# Minibinder mutations against Flavobacteriia dihydrolipoamide dehydrogenase

The target is dihydrolipoamide dehydrogenase from Flavobacteriia, possibly a single domain of it.

Target sequence: MKKILLLLVIAAGFSACEGDQGPPGFDGVNIVAQSFETTVNFSAPDYSVLVPYPNNITVFPNDMTLAYILFDQVPGNNGGLVDVWRLLPQTLYTDFGEFQYNYDFTNGDATLFLDGPASTDFNNLTTADLNNQTFRIVILPAELANNPLLDVTDYEAVMNLANLNNSDIIKIEN

Starting minibinder: NIPRIIREIRITIESIEELAQQLIRLLEEAARQGNPNIFQESEYQRAELEFFRKLRVLERLLENLANELRQ

This is the structural model for those sequences.
Amino acid sequence: MKKILLLLVIAAGFSACEGDQGPPGFDGVNIVAQSFETTVNFSAPDYSVLVPYPNNITVFPNDMTLAYILFDQVPGNNGGLVDVWRLLPQTLYTDFGEFQYNYDFTNGDATLFLDGPASTDFNNLTTADLNNQTFRIVILPAELANNPLLDVTDYEAVMNLANLNNSDIIKIEN
Amino acid sequence: NIPRIIREIRITIESIEELAQQLIRLLEEAARQGNPNIFQESEYQRAELEFFRKLRVLERLLENLANELRQ
């Protein structure tokens, strides 16, 4: 029984990367990008957080799901702060080794997690690394995702192409 | 550090067993219903993702333990 389950889970793991259906071909609504924001804390032993999609967000099989971390806030020209968003995975180098913020997703949720070489002991990470970490999930329709001029590492370019404004981002506490 | 790591290993192993049992239940029900699409259903995919993530957590904890034993 355990050997059969392990084989089935391993095979299903490879199959789970497949299975996308084409987007609905009904109208221009299929080219509308969606996004939301969540703030999470990472804790031992998993250092991972499951984030269900908000009910008002629909993910289609061929959508591209991107995650950005609020990496820093820097002074802007107007004396206020400007948010610095970086695409996951985002690797950080510490005195104890490297780790990264990473994610994966299904059609109903995303998981935010820490990863890295096994030699990095995450118990050495600080509250600044673990707590109140803010992420934005951006869901792009296939047509926008396949734009050859799109640079997904450029958060502002992605938001502009997607016609998304910061004021339109739904915030979910987690 | 060694007692903490061992406690976390125990918790992680218990979670892996629980997830494995959940996957077995889902597969047995799919077999009874003749459901060929079980692998595309979100409950199955979430349990599978969590199962493999917990295996990676266990690997990390075992390496951390090995490093503490070498010190």

Every structure and effect described here is a computational prediction, and none has been measured.

## Variant 1: Q to E at position 45

With Q to E at position 45, predicted binding holds about steady. The mutation replaces a neutral amide with an acid in the binder's second helix. The model cannot place the binder reliably with either residue, so there are no contacts to compare. The starting design remains the running best.

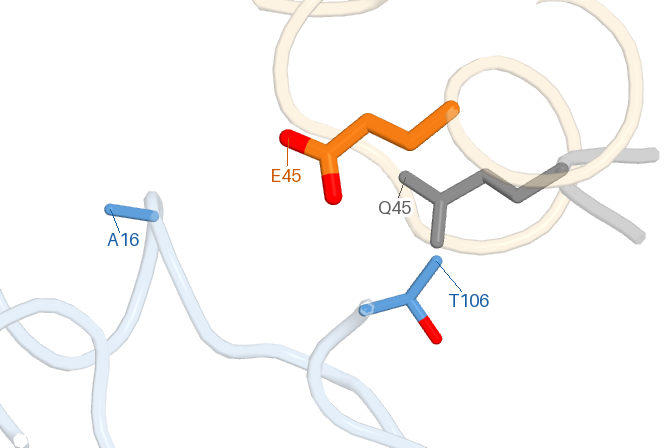
Q to E at binder position 45, with the old side chain in gray, the new one in orange and target residues A16 and T106 in blue. In every panel, a dashed line is a polar contact in that particular model; the text follows the consensus of the predictions, so the two can differ.

## Variant 2: R to N at position 60

The computed verdict on R to N at position 60 is a loss. A long cationic side chain on the second helix becomes short and neutral. The target is acidic overall, so losing a positive charge may hurt, but neither design docks dependably enough to check that. The mutation is dropped.

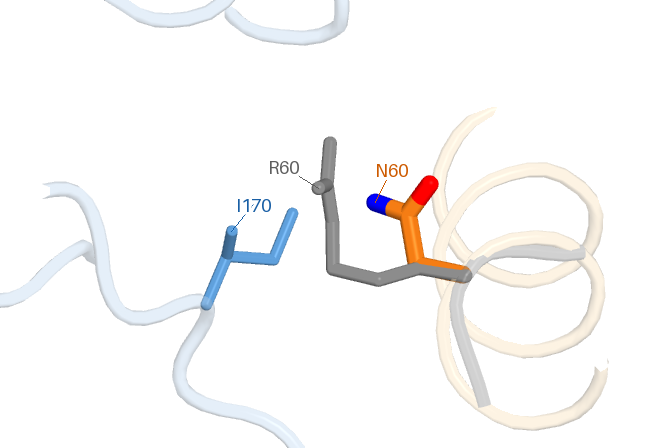
R to N at binder position 60 near target I170, with the old binder overlaid on the new pose.

## Variant 3: R to K at position 53

Should R to K at position 53 be made, recognition of the target is expected to deteriorate. Lysine keeps the charge at this second-helix site but lacks arginine's flat guanidinium group and donates fewer hydrogen bonds. With both placements uncertain, no particular contact can be blamed. R53 stays.

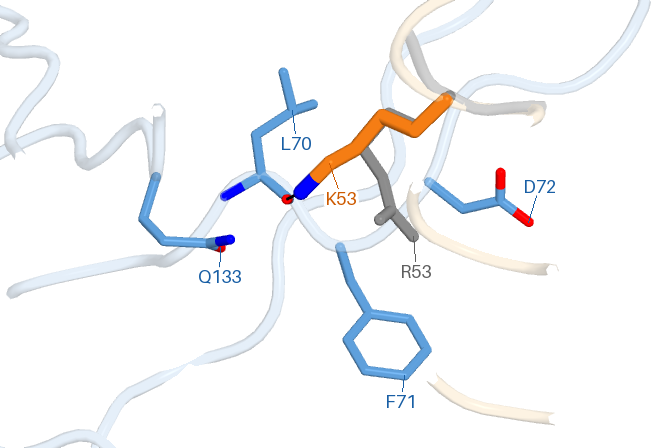
R to K at binder position 53 near target L70, F71, D72 and Q133, with the old binder overlaid on the new pose.

## Variant 4: R to E at position 7

With R to E at position 7, predicted binding rises. The mutation reverses a charge in the first helix of a binder that has so far lacked a reliable pose. E7 makes no consistent contact with the target, so the benefit is presumably indirect and its cause is unclear. This variant becomes the running best.

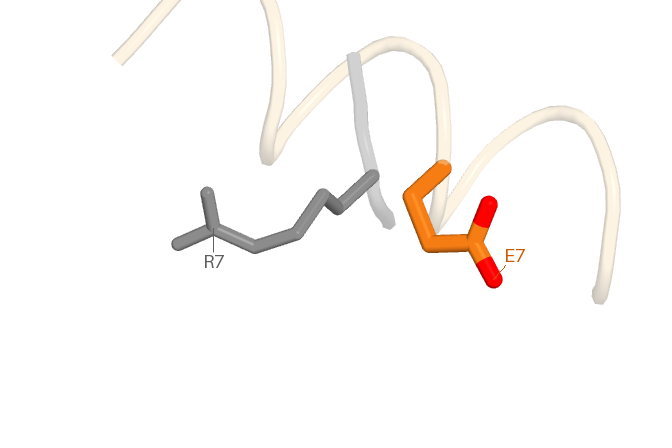
R to E at binder position 7, with no target residue near enough to show.

## Variant 5: E to D at position 8

For E to D at position 8, the computed verdict is a large gain. This first-helix residue rests against target P45 both before and after losing a methylene group. The binder shifts, however, and its E50, on the second helix, gains a hydrogen bond to target T111 while moving close to the like charges of target D46 and D104.

The shorter side chain may let the binder settle into a better overall fit, although its own contact does not account for so large an effect. D8 joins E7 in the running best.

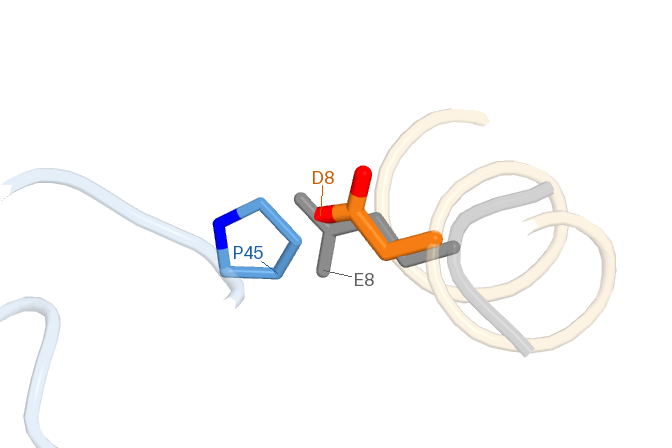
E to D at binder position 8, beside target P45.

## Variant 6: R to S at position 46

Should R to S at position 46 be made, modelled recognition deteriorates sharply. In the running best, R46 reaches from the second helix to form salt bridges with target D104 and D109. It also hydrogen-bonds to target T111 and lies against L50 and T106.

Serine has neither the charge nor the reach for this work, and the variant has no reliable pose. R46 appears to be an anchor, and it is retained.

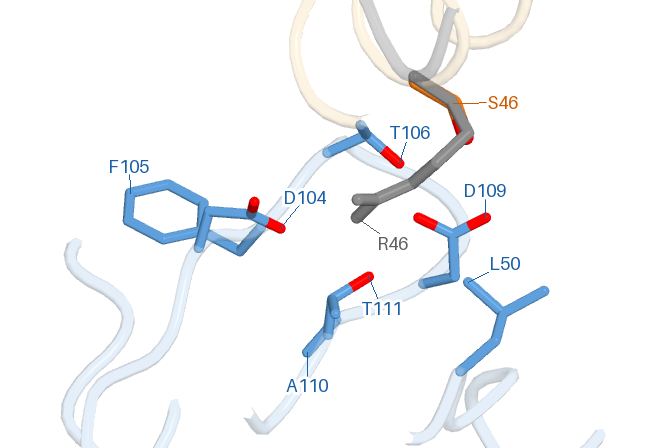
R to S at binder position 46, overlaid on the earlier pose among target L50, D104, T106, D109 and T111.

## Variant 7: R to K at position 46

With R to K at position 46, predicted binding drops steeply. Lysine preserves the positive charge and much of the length, yet the model again fails to seat the binder with confidence.

Charge alone therefore seems insufficient. Arginine spreads its hydrogen-bond donors across a plane, which could let it engage target D104, D109 and T111 together in a way that lysine's compact amino group cannot. The running best is unchanged.

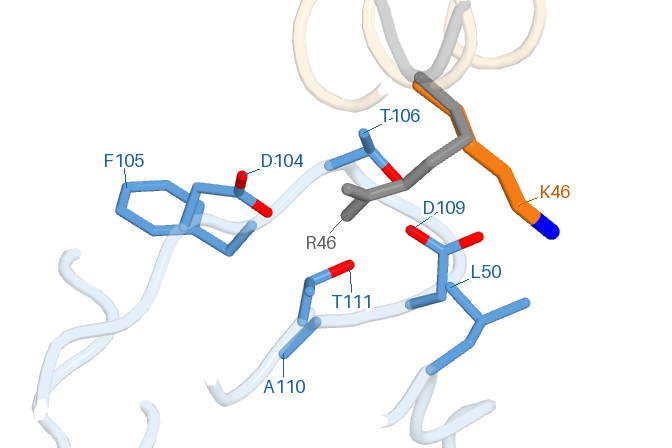
R to K at binder position 46, overlaid on the earlier pose among target L50, D104, T106, D109 and T111.

## Variant 8: E to Q at position 50

E to Q at position 50 comes out as a large predicted loss. Binder E50 sits near target D46 and D104, so neutralizing it might be expected to relieve repulsion. But Q50 gives up the hydrogen bond to target T111 and only grazes target L50.

The pose also moves. Binder R46 loses its salt bridge to target D104, its packing against T106 and its hydrogen bond to T111. Binder R53 picks up D104 and T111, and binder V57 meets target P45, but these contacts evidently do not compensate. One plausible reading is that the E50 carboxylate helps organize the nearby arginines, which sit roughly a helical turn to either side. E50 is kept.

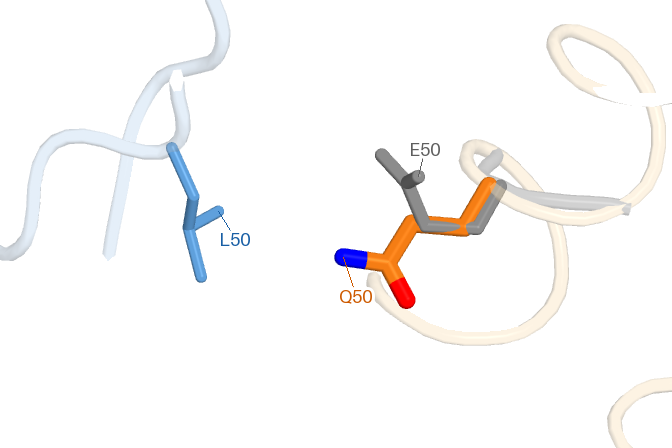
E to Q at binder position 50 near target L50, with the old binder overlaid on the new pose.

## Variant 9: P to Q at position 36

Should P to Q at position 36 be made, recognition is predicted to improve. The residue lies in the loop between the binder's helices, and neither version keeps a contact with the target. The pose shifts, perhaps because removing proline's backbone constraint lets the helices adjust, but the contacts offer no explanation. Q36 is carried forward with E7 and D8.

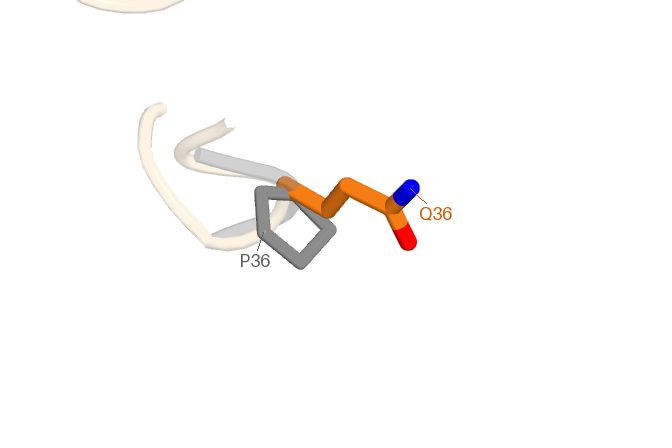
P to Q at binder position 36, with the old binder overlaid on the new pose and no target residue close enough to draw.

## Variant 10: R to Q at position 46

With R to Q at position 46, modelled binding falls heavily. Glutamine is polar and fairly long, but it cannot form arginine's salt bridges to target D104 and D109, and the binder no longer docks reliably. Taken with serine and lysine, this suggests that the site needs charge, reach and guanidinium geometry together. R46 remains in place.

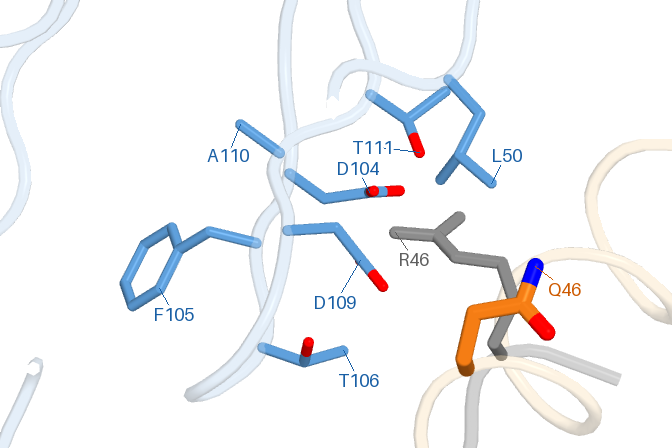
R to Q at binder position 46, with target L50, D104, T106, D109 and T111 around it.

## Variant 11: F to Y at position 52

The computed verdict on F to Y at position 52 is neutral. Neither aromatic residue at this second-helix site makes a lasting target contact, so the added hydroxyl has no evident partner there. The pose shifts and binder K54 gains packing against target D46, without a clear benefit. The running best keeps F52.

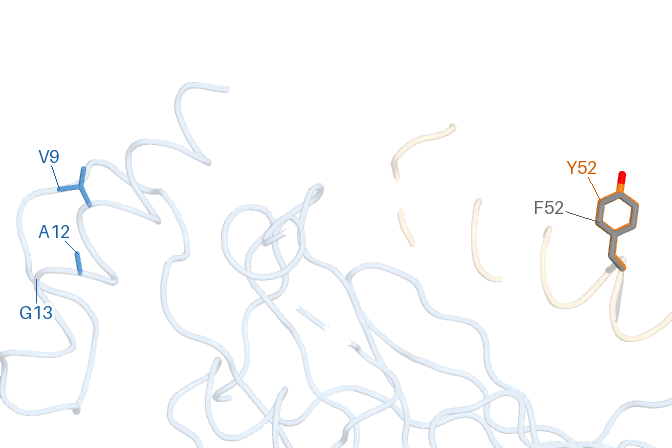
F to Y at binder position 52, drawn with target V9, A12 and G13.

## Variant 12: S to T at position 42

Should S to T at position 42 be made, predicted recognition continues essentially unaltered. S42, early in the second helix, skims the target loop at T106, N107 and G108. Threonine adds a methyl group and also brushes target D109. These contacts are probably too light to matter, and the mutation is not adopted.

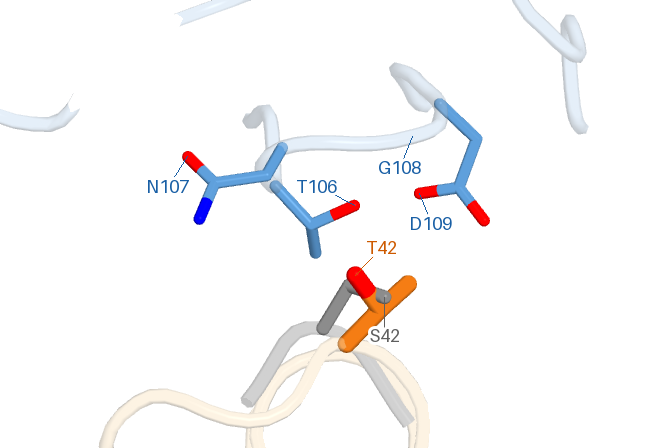
S to T at binder position 42, next to target T106, N107, G108 and D109.

## Variant 13: Q to E at position 45

With Q to E at position 45, this time in the current running best, predicted binding stays level. Both side chains lie against target T106. They are similar in size and shape, which suggests that this contact depends on packing and tolerates the added charge. Q45 is retained.

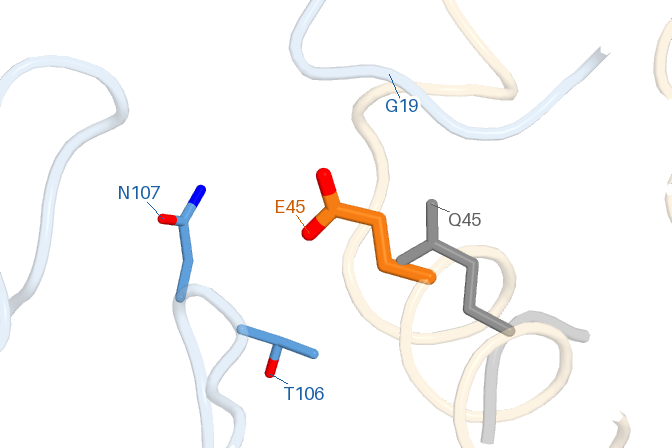
Q to E at binder position 45, shown with target G19, T106 and N107.

## Variant 14: R to N at position 53

R to N at position 53 is computed to be a large loss. Binder R53 forms a salt bridge with target D46 and a hydrogen bond to its backbone. It also hydrogen-bonds to target S48 and packs against S48 and F113.

Asparagine is likely too short to span these partners and has no charge for the aspartate, and the variant lacks a dependable pose. Lysine also fares worse, though in the poorly placed starting design, so arginine's shape may matter along with its charge. R53 stays.

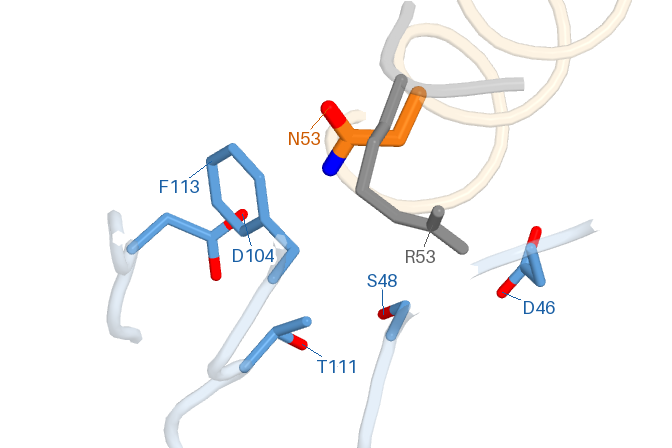
R to N at binder position 53, overlaid on the earlier pose among target D46, S48, D104, T111 and F113.

## Variant 15: K to M at position 54

Should K to M at position 54 be made, recognition is expected to deteriorate severely. K54, on the second helix, forms a salt bridge with target D46. Methionine offers similar length without the charge, and the binder's placement becomes uncertain. The positive charge seems to be what counts here, so the mutation is discarded.

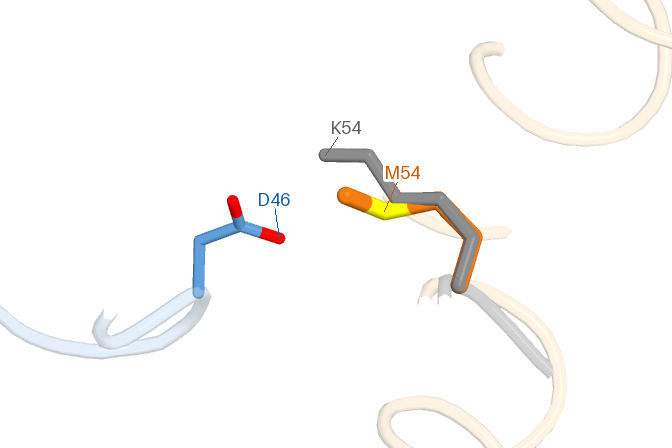
K to M at binder position 54, overlaid on the earlier pose beside target D46.

## The final design and the target's preferences

The best design overall is variant 9, which combines R to E at position 7, E to D at position 8 and P to Q at position 36. It has a confidently modelled interface and is predicted to bind far better than the starting design.

Final sequence: NIPRIIEDIRITIESIEELAQQLIRLLEEAARQGNQNIFQESEYQRAELEFFRKLRVLERLLENLANELRQ

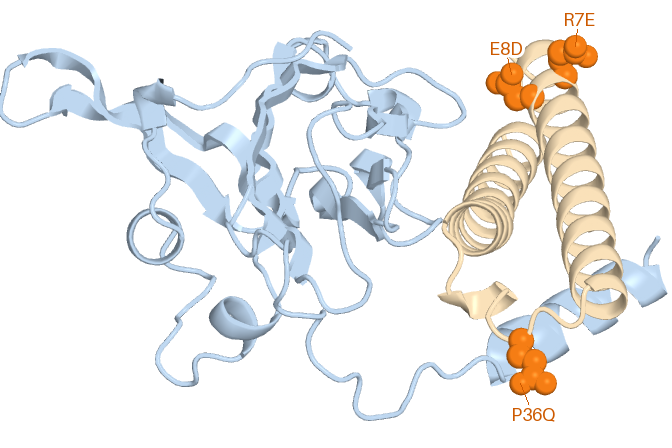
The final complex, with the target in pale blue, the binder in pale orange and the side chains that differ from the start as orange spheres.

The binder's second helix supplies nearly all of the interface, yet all three retained mutations lie outside it and may help by changing how it is presented.

Further contacts fill out the site. Binder L49 packs against target D104, V57 against D46, L61 against P45, and E59 and E63 against A118. Binder R56 forms a salt bridge with target D115, while R60 hydrogen-bonds to the backbone of target G116, P117 and T120 and rests on F122. Of these binder residues, only R60 is varied, and only in the starting design, so their importance is largely inferred from structure.

The predictions favor a helix that brings long, positively charged side chains to the target's aspartates: arginine at 46 for D104 and D109, arginine at 53 for D46 and its neighbors S48 and F113, and lysine at 54 for D46. They also favor glutamate at 50, bonded to target T111 despite the acids nearby, and the shorter aspartate at 8 against target P45. Binder positions 42, 45 and 52 tolerate the conservative changes tried but gain nothing from them. The changes to avoid, by these predictions, are shortening or neutralizing the basic anchors, treating lysine as a substitute for arginine, and neutralizing E50 merely because it looks repulsive.